The target is a DUF6879 family protein from Yinghuangia sp. ASG 101.

Target sequence: MPRQHTVTIDELFDTCARSAVHLELRDQYALGTQADAFAAWRAGKLSREERAARWNGFHETVTAAVGRGVVFRRLRVVSVPVSPYIAFEHAGTAAAIKAGEDVRWVARFDVRDLLLPSHDFWIFDDRWITWAVFDGEGVVRSREVDDDPSLAAHLMTGFEQAWQRAIPHAEFKV

Starting binder sequence: RPREMQRGFRRFLAEFQERYPGVELPPAIQVLQHNPDDDVDPDVVRATRRELRELAERKGLEWPDEFDDELDRIER

Nothing was tested at the bench: every structure and every effect on binding here was predicted by a model.

## Candidate 1: Arg7Asn, Val31Glu, Val44Ile

Arg7, in the binder's first helix, formed salt bridges with target Asp10 and Asp14 and a hydrogen bond to Thr61. Val31, in the second helix, rested on target Ala30 and Gly32, and Val44, in the third, on Thr33. By the score, the candidate was far inferior to the starting baseline. It had no reliable pose. Removing a paired charge and placing another against a small-residue patch could both have hurt.

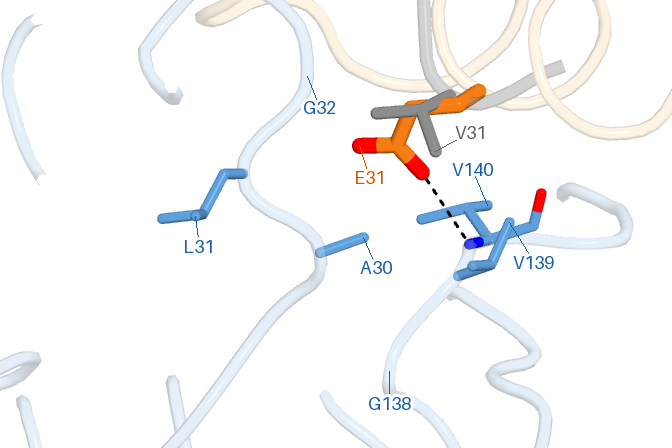
Val31Glu near target Ala30, Leu31, Gly32 and Val140, with the old side chain gray, the new one orange and the target's residues blue. Each close-up shows one of several predicted models, with close polar atoms joined by dashes; the description keeps to bonds found in a majority of the models.

## Candidate 2: Pro2Arg, Asp39Phe

Binder Pro2 lay against target Glu60. Asp39, in the loop after the second helix, paired with target Arg54 and hydrogen-bonded to Asn56 and, through its backbone, Thr33. The result was inferior by the score. Arg2 found no lasting partner, Phe39 only grazed Thr33 and Gly57, and binder Gln6 lost its hold on target Gly57 and Phe58. A phenyl ring cannot replace a carboxylate's polar bonds, though either change may have contributed.

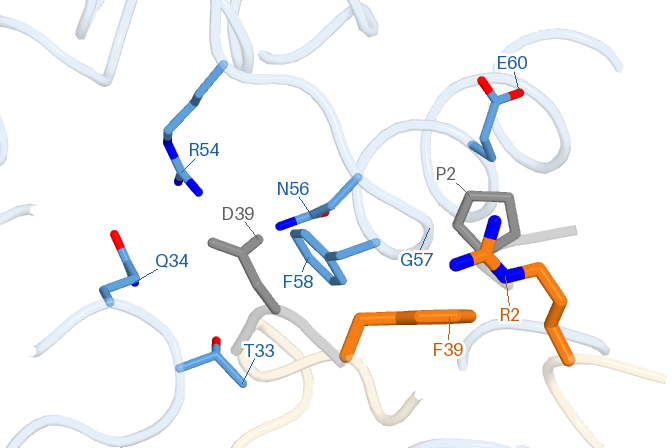
Asp39Phe and Pro2Arg with target Thr33, Arg54, Asn56, Gly57 and Glu60.

## Candidate 3: Arg10Lys, Asp39Thr

Arg10, in the first helix, made a salt bridge to target Asp10, while Asp39 held Arg54, Asn56 and Thr33. The score rated this pair inferior. Lys10 kept the bridge, but Thr39 merely leaned on Asn56 and Gly57, and binder Gln6 again let go. The missing carboxylate seems the likelier cause, though it was not isolated.

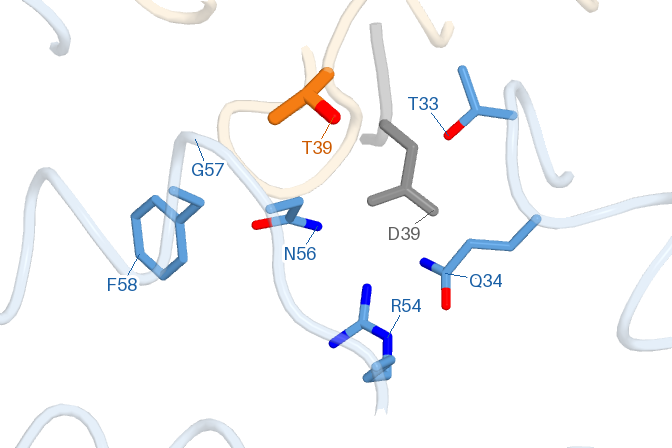
Asp39Thr with target Thr33, Arg54, Asn56 and Gly57.

## Candidate 4: Arg10Tyr

This change replaced only the binder arginine paired with target Asp10. It proved far inferior by the score, and the model could not place the binder with confidence. Tyrosine cannot form a salt bridge, whereas lysine had preserved both bridge and pose, so positive charge probably matters here.

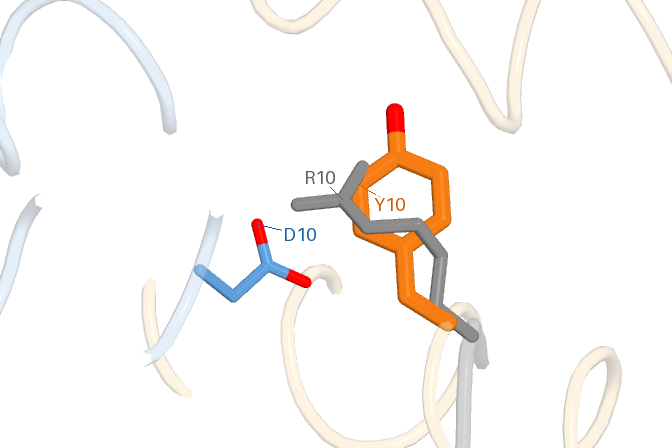
Arg10Tyr beside target Asp10.

## Candidate 5: Arg7Glu, Glu18Asp, Asp37Ile

Binder Arg7 engaged the two target aspartates, and Glu18 had no regular partner. Loop residue Asp37 paired with target Arg54, bonded through its backbone to Arg54 and Asn56, and lay on Phe58. The combination was far inferior by the score and gave no dependable pose. Disrupting charge pairs at two separate sites was a plausible cause.

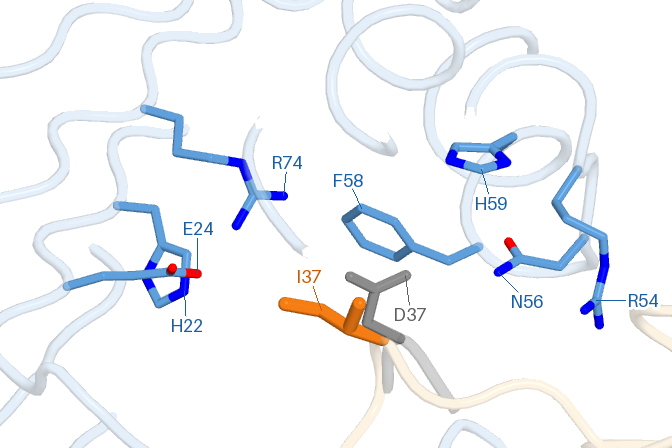
Asp37Ile among target Arg54, Asn56, Phe58 and Arg74.

## Candidate 6: Arg7Glu, Glu24Phe, Leu32Trp

Besides Arg7 and its aspartate bridges, these changes involved binder Glu24, a loop residue paired with target Arg141, and Leu32, which sat against Thr33. Again the score was far inferior to the baseline's. No convincing complex emerged. Lost charge pairs or the bulk of tryptophan could have been responsible.

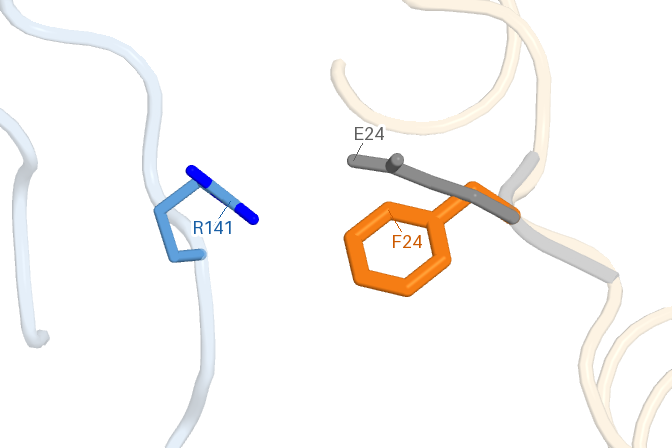
Glu24Phe beside target Arg141, with the variant laid onto the earlier design's pose.

## Candidate 7: Gln30Ser

Gln30, in the binder's second helix, hydrogen-bonded to target Arg141. Serine was superior by the score and entered the baseline. It bonded to the backbone of target Val140 instead, while Arg141 gained packing from binder Glu24 and a hydrogen bond from the backbone of Leu25. Removing the glutamine may have freed Arg141 to settle against that loop.

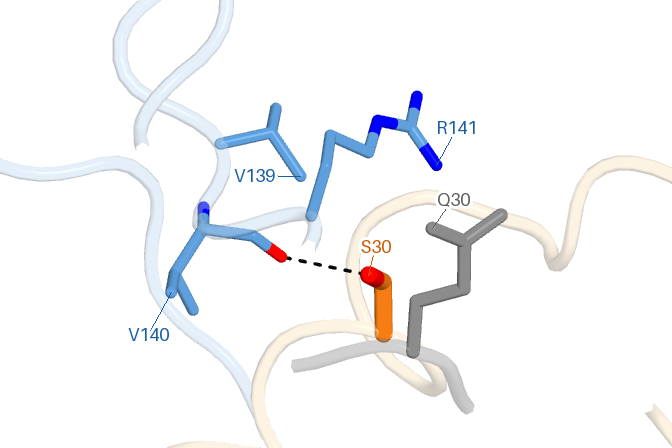
Gln30Ser with target Val139, Val140 and Arg141.

## Candidate 8: Leu32Ile, His34Phe

Binder Leu32 touched target Thr33. His34 lay along Val140, Arg141 and Ser142, where a target loop becomes a strand, and hydrogen-bonded to the Arg141 backbone and, through its own backbone, to Arg143. The pair came out superior by the score, and both changes were carried forward. Ile32 still touched Thr33, Phe34 kept everything except the bond to Arg141, and binder Pro36 reached target Ile9. Nonpolar cover may suit this surface better than that hydrogen bond did, but neither change was tried alone.

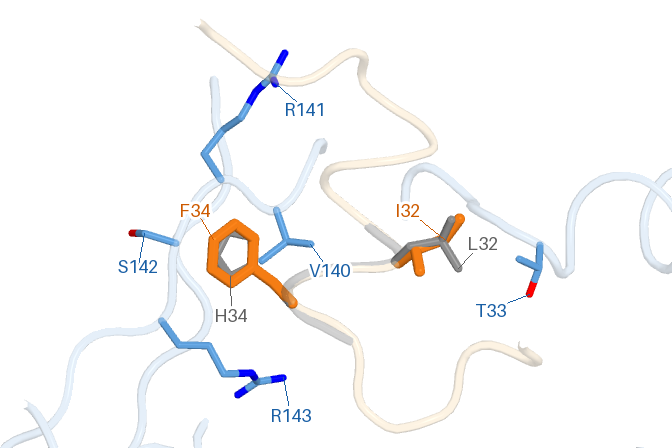
His34Phe and Leu32Ile with target Thr33, Val140, Arg141, Ser142 and Arg143.

## Candidate 9: Asp43Glu, Phe67Trp

Neither Asp43, in the binder's third helix, nor Phe67, in its fourth, touched the target consistently. The score was level with the baseline, which stayed in place. Both replacements were conservative and remained off the interface, and losing the contact from binder Pro36 to target Ile9 had no evident cost.

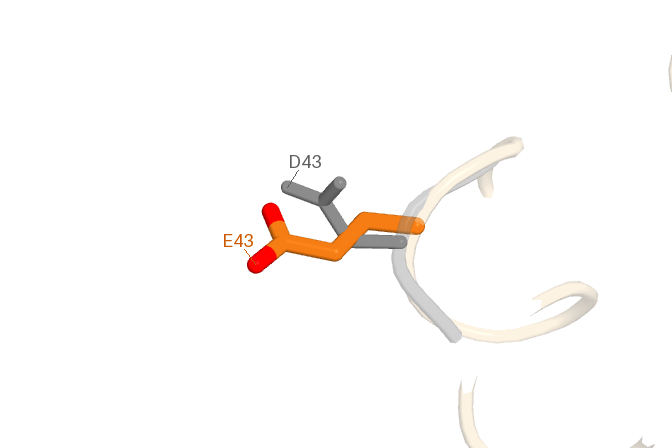
Asp43Glu, with no target residue close enough to draw.

## Candidate 10: Val31Asn

Binder Val31 now nestled against target Ala30, Leu31, Gly32 and Val140. By the score, asparagine was far inferior. No trustworthy pose remained. This largely nonpolar patch probably offers a polar side chain little in return for shedding water, which would also fit the earlier result with glutamate.

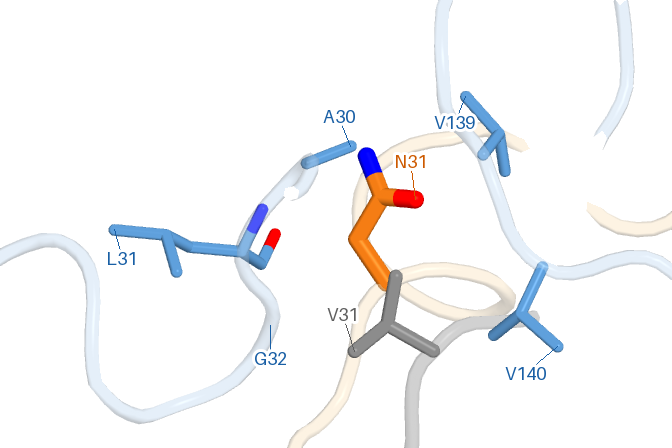
Val31Asn near target Ala30, Leu31, Gly32 and Val140, with the variant laid onto the earlier design's pose.

## Candidate 11: Arg1Gly, Pro42Ala

The binder's terminal Arg1 just brushed target Glu60, and Pro42, in the third helix, had no stable contact. The candidate scored about even with the baseline and was not adopted. Neither new residue engaged the target, suggesting that these side chains added little to the interface.

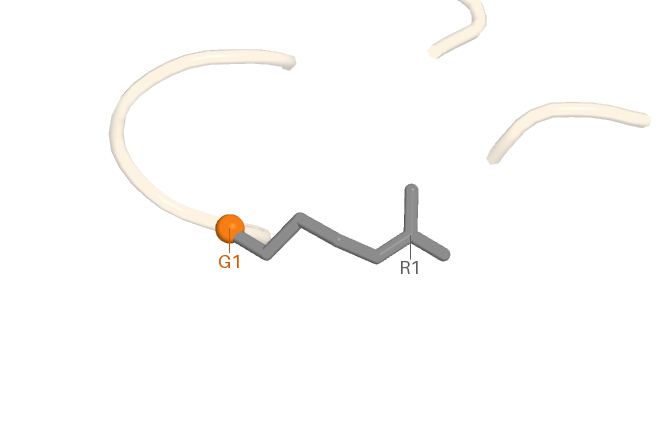
Arg1Gly, with no target residue near enough to show.

## Candidate 12: Phe9Leu, Arg53Lys, Lys59Glu

Phe9, in the binder's first helix, and Arg53 and Lys59, in its third, all lacked persistent target contacts. The trio was superior by the score and became the baseline. The replacements made no such contacts either, and binder Pro36 left target Ile9, so the interface did not explain the gain. An effect on the binder's own fold or charge was possible.

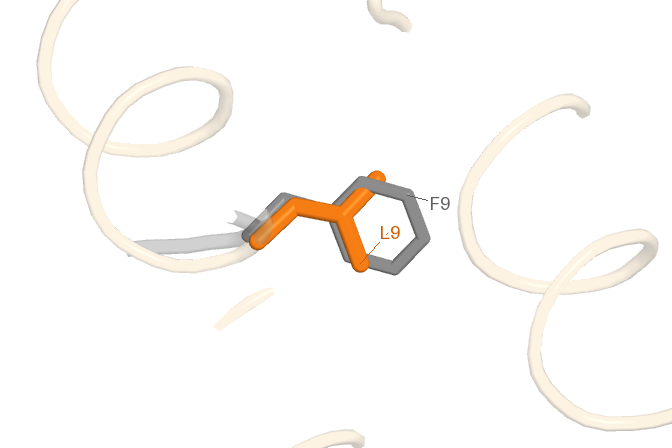
Phe9Leu, with no target residue within drawing range.

## Candidate 13: Gln6Leu, Asp39Pro

Binder Gln6 lay on target Gly57 and hydrogen-bonded to the Phe58 backbone, while Asp39 bonded to Arg54, Asn56 and Thr33. The score marked this candidate far inferior. Leu6 kept only the packing. Pro39 retained the backbone bond to Thr33 and touched Gln34 and Asn56, but offered no charge. Binder Asp37 also left Arg54 and Asn56 for target Arg74, coming close to the target's like-charged Glu24. The loop's polar network appeared to have unravelled, though the loss at position 6 may have counted too.

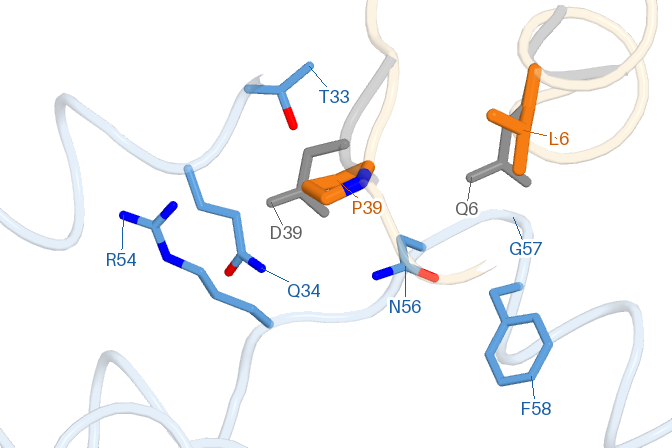
Asp39Pro and Gln6Leu with target Thr33, Gln34, Arg54, Asn56, Gly57 and Phe58.

## Candidate 14: Ser30Leu

Binder Ser30 hydrogen-bonded to the backbone of target Val140. Leucine was comparable by the score, so serine stayed. Leu30 rested on target Val139 and Arg141, while binder Leu25 lost its bond to Arg141. Packing apparently made up for the hydrogen bonds, so small size alone was unlikely to explain serine's advantage over glutamine.

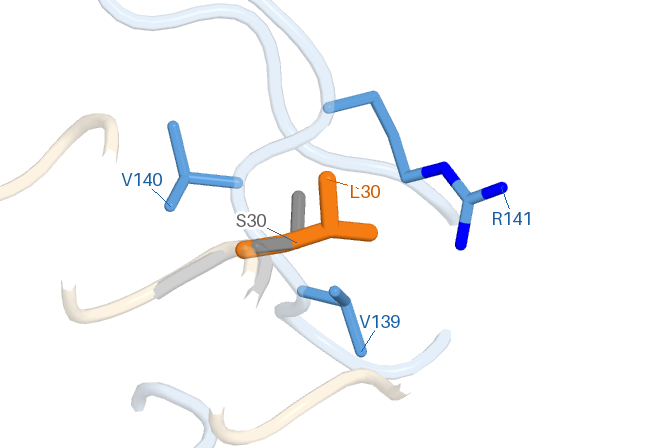
Ser30Leu with target Val139, Val140 and Arg141.

## Candidate 15: Arg3Asn, Pro27His

Binder Arg3 paired with target Asp14 and also contacted Gly57, Glu60 and Thr61. Pro27, in the second helix, lay on target Val139. Together the changes were inferior by the score. Asn3 bonded to Gly57 and Thr61 but lost Asp14 and Glu60, and binder Gln6 disengaged. His27 added bonds to target Glu137 and Arg141, yet binder Glu24 drew near target Asp135. The lost salt bridge and that repulsion may have outweighed the new bonds.

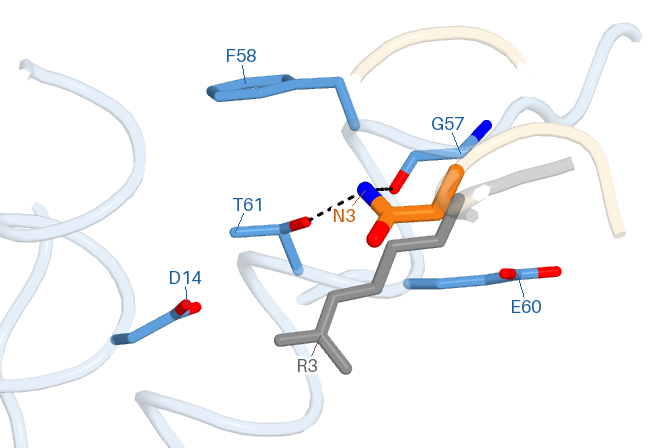
Arg3Asn with target Asp14, Gly57, Glu60 and Thr61.

## Candidate 16: Leu25Tyr

Leu25, in the loop before the binder's second helix, reached target Arg141 through a backbone hydrogen bond. The score was essentially unchanged, and the baseline stood. Tyr25 made the same bond, as expected of a contact that needs no particular side chain.

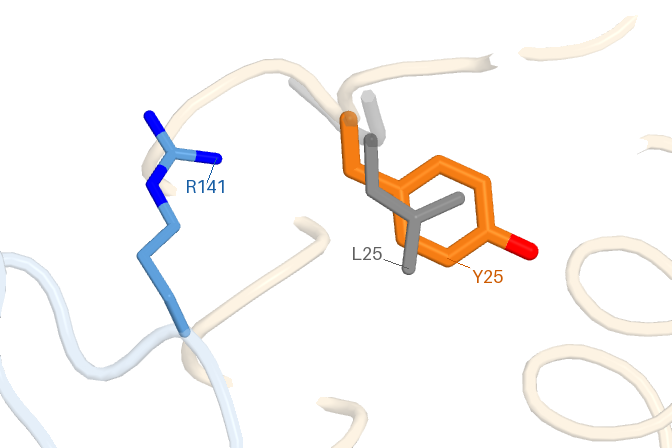
Leu25Tyr beside target Arg141.

## Candidate 17: Pro27Val, Asp39Trp

Binder Pro27 touched target Val139, and Asp39 held Arg54, Asn56 and Thr33. This candidate was inferior by the score. Val27 still touched Val139, although binder Glu24 again approached target Asp135. Trp39 kept the backbone bond to Thr33 and leaned on Asn56, without the salt bridge. Every replacement of Asp39 had lost that bridge and accompanied a decline, which implicated the carboxylate, though another change was always present.

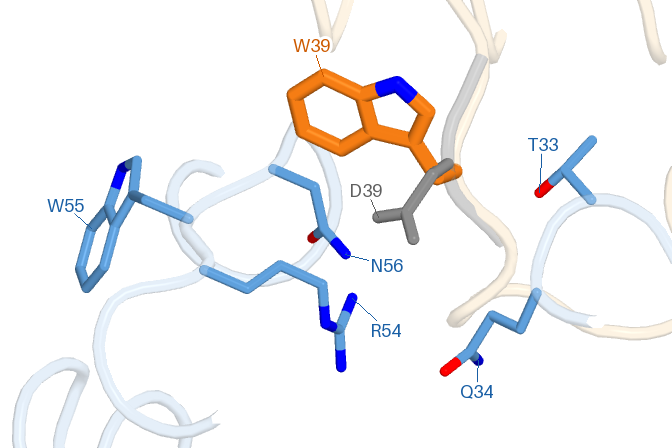
Asp39Trp with target Thr33, Arg54 and Asn56.

## Candidate 18: Arg7Glu

Binder Arg7, bonded to target Asp10, Asp14 and Thr61, was here changed alone. By the score, glutamate was inferior. It still touched Asp10 but put a negative charge beside both aspartates, probably trading attraction for repulsion. The pose survived on this baseline, so the reversal need not have caused the earlier collapses by itself.

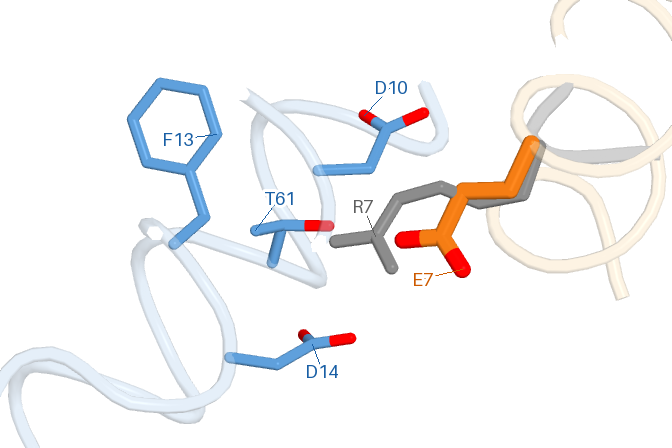
Arg7Glu with target Asp10, Phe13, Asp14 and Thr61.

## The final design

The best design was candidate 12, carrying Phe9Leu, Gln30Ser, Leu32Ile, His34Phe, Arg53Lys and Lys59Glu. It was far superior to the start by the score, with a confidently predicted interface.

Final binder sequence: RPREMQRGLRRFLAEFQERYPGVELPPAISVIQFNPDDDVDPDVVRATRRELKELAEREGLEWPDEFDDELDRIER

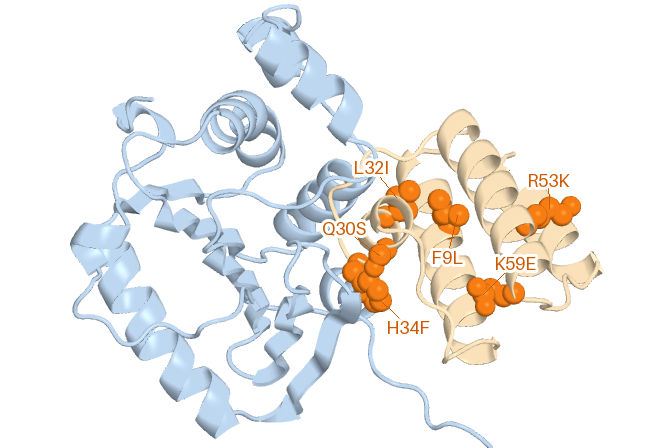
The whole final complex, with the target pale blue, the binder pale orange and the side chains that differ from the start as orange spheres.

## What the target wants

The predictions favored arginines at binder positions 3, 7 and 10, facing target Asp10 and Asp14, with the clearest evidence at 7 and 10. They also favored carboxylates at 37 and 39 against target Arg54 and Asn56, Glu24 against Arg141, and Gln6 at the Phe58 backbone, although these were only changed in combination.

The nonpolar contacts came chiefly from binder Val31 on the target's Ala30 to Gly32 loop, Ile32 on Thr33, Phe34 along Val140 to Ser142, and Pro36 on Phe13 and Phe58. Position 30 accepted serine or leucine, and position 25 contributed through its backbone.

The predictions argued against a polar residue at binder position 31, an acid at 7, an uncharged aromatic at 10, and trading the loop aspartates for neutral side chains, even ones that still touched the target.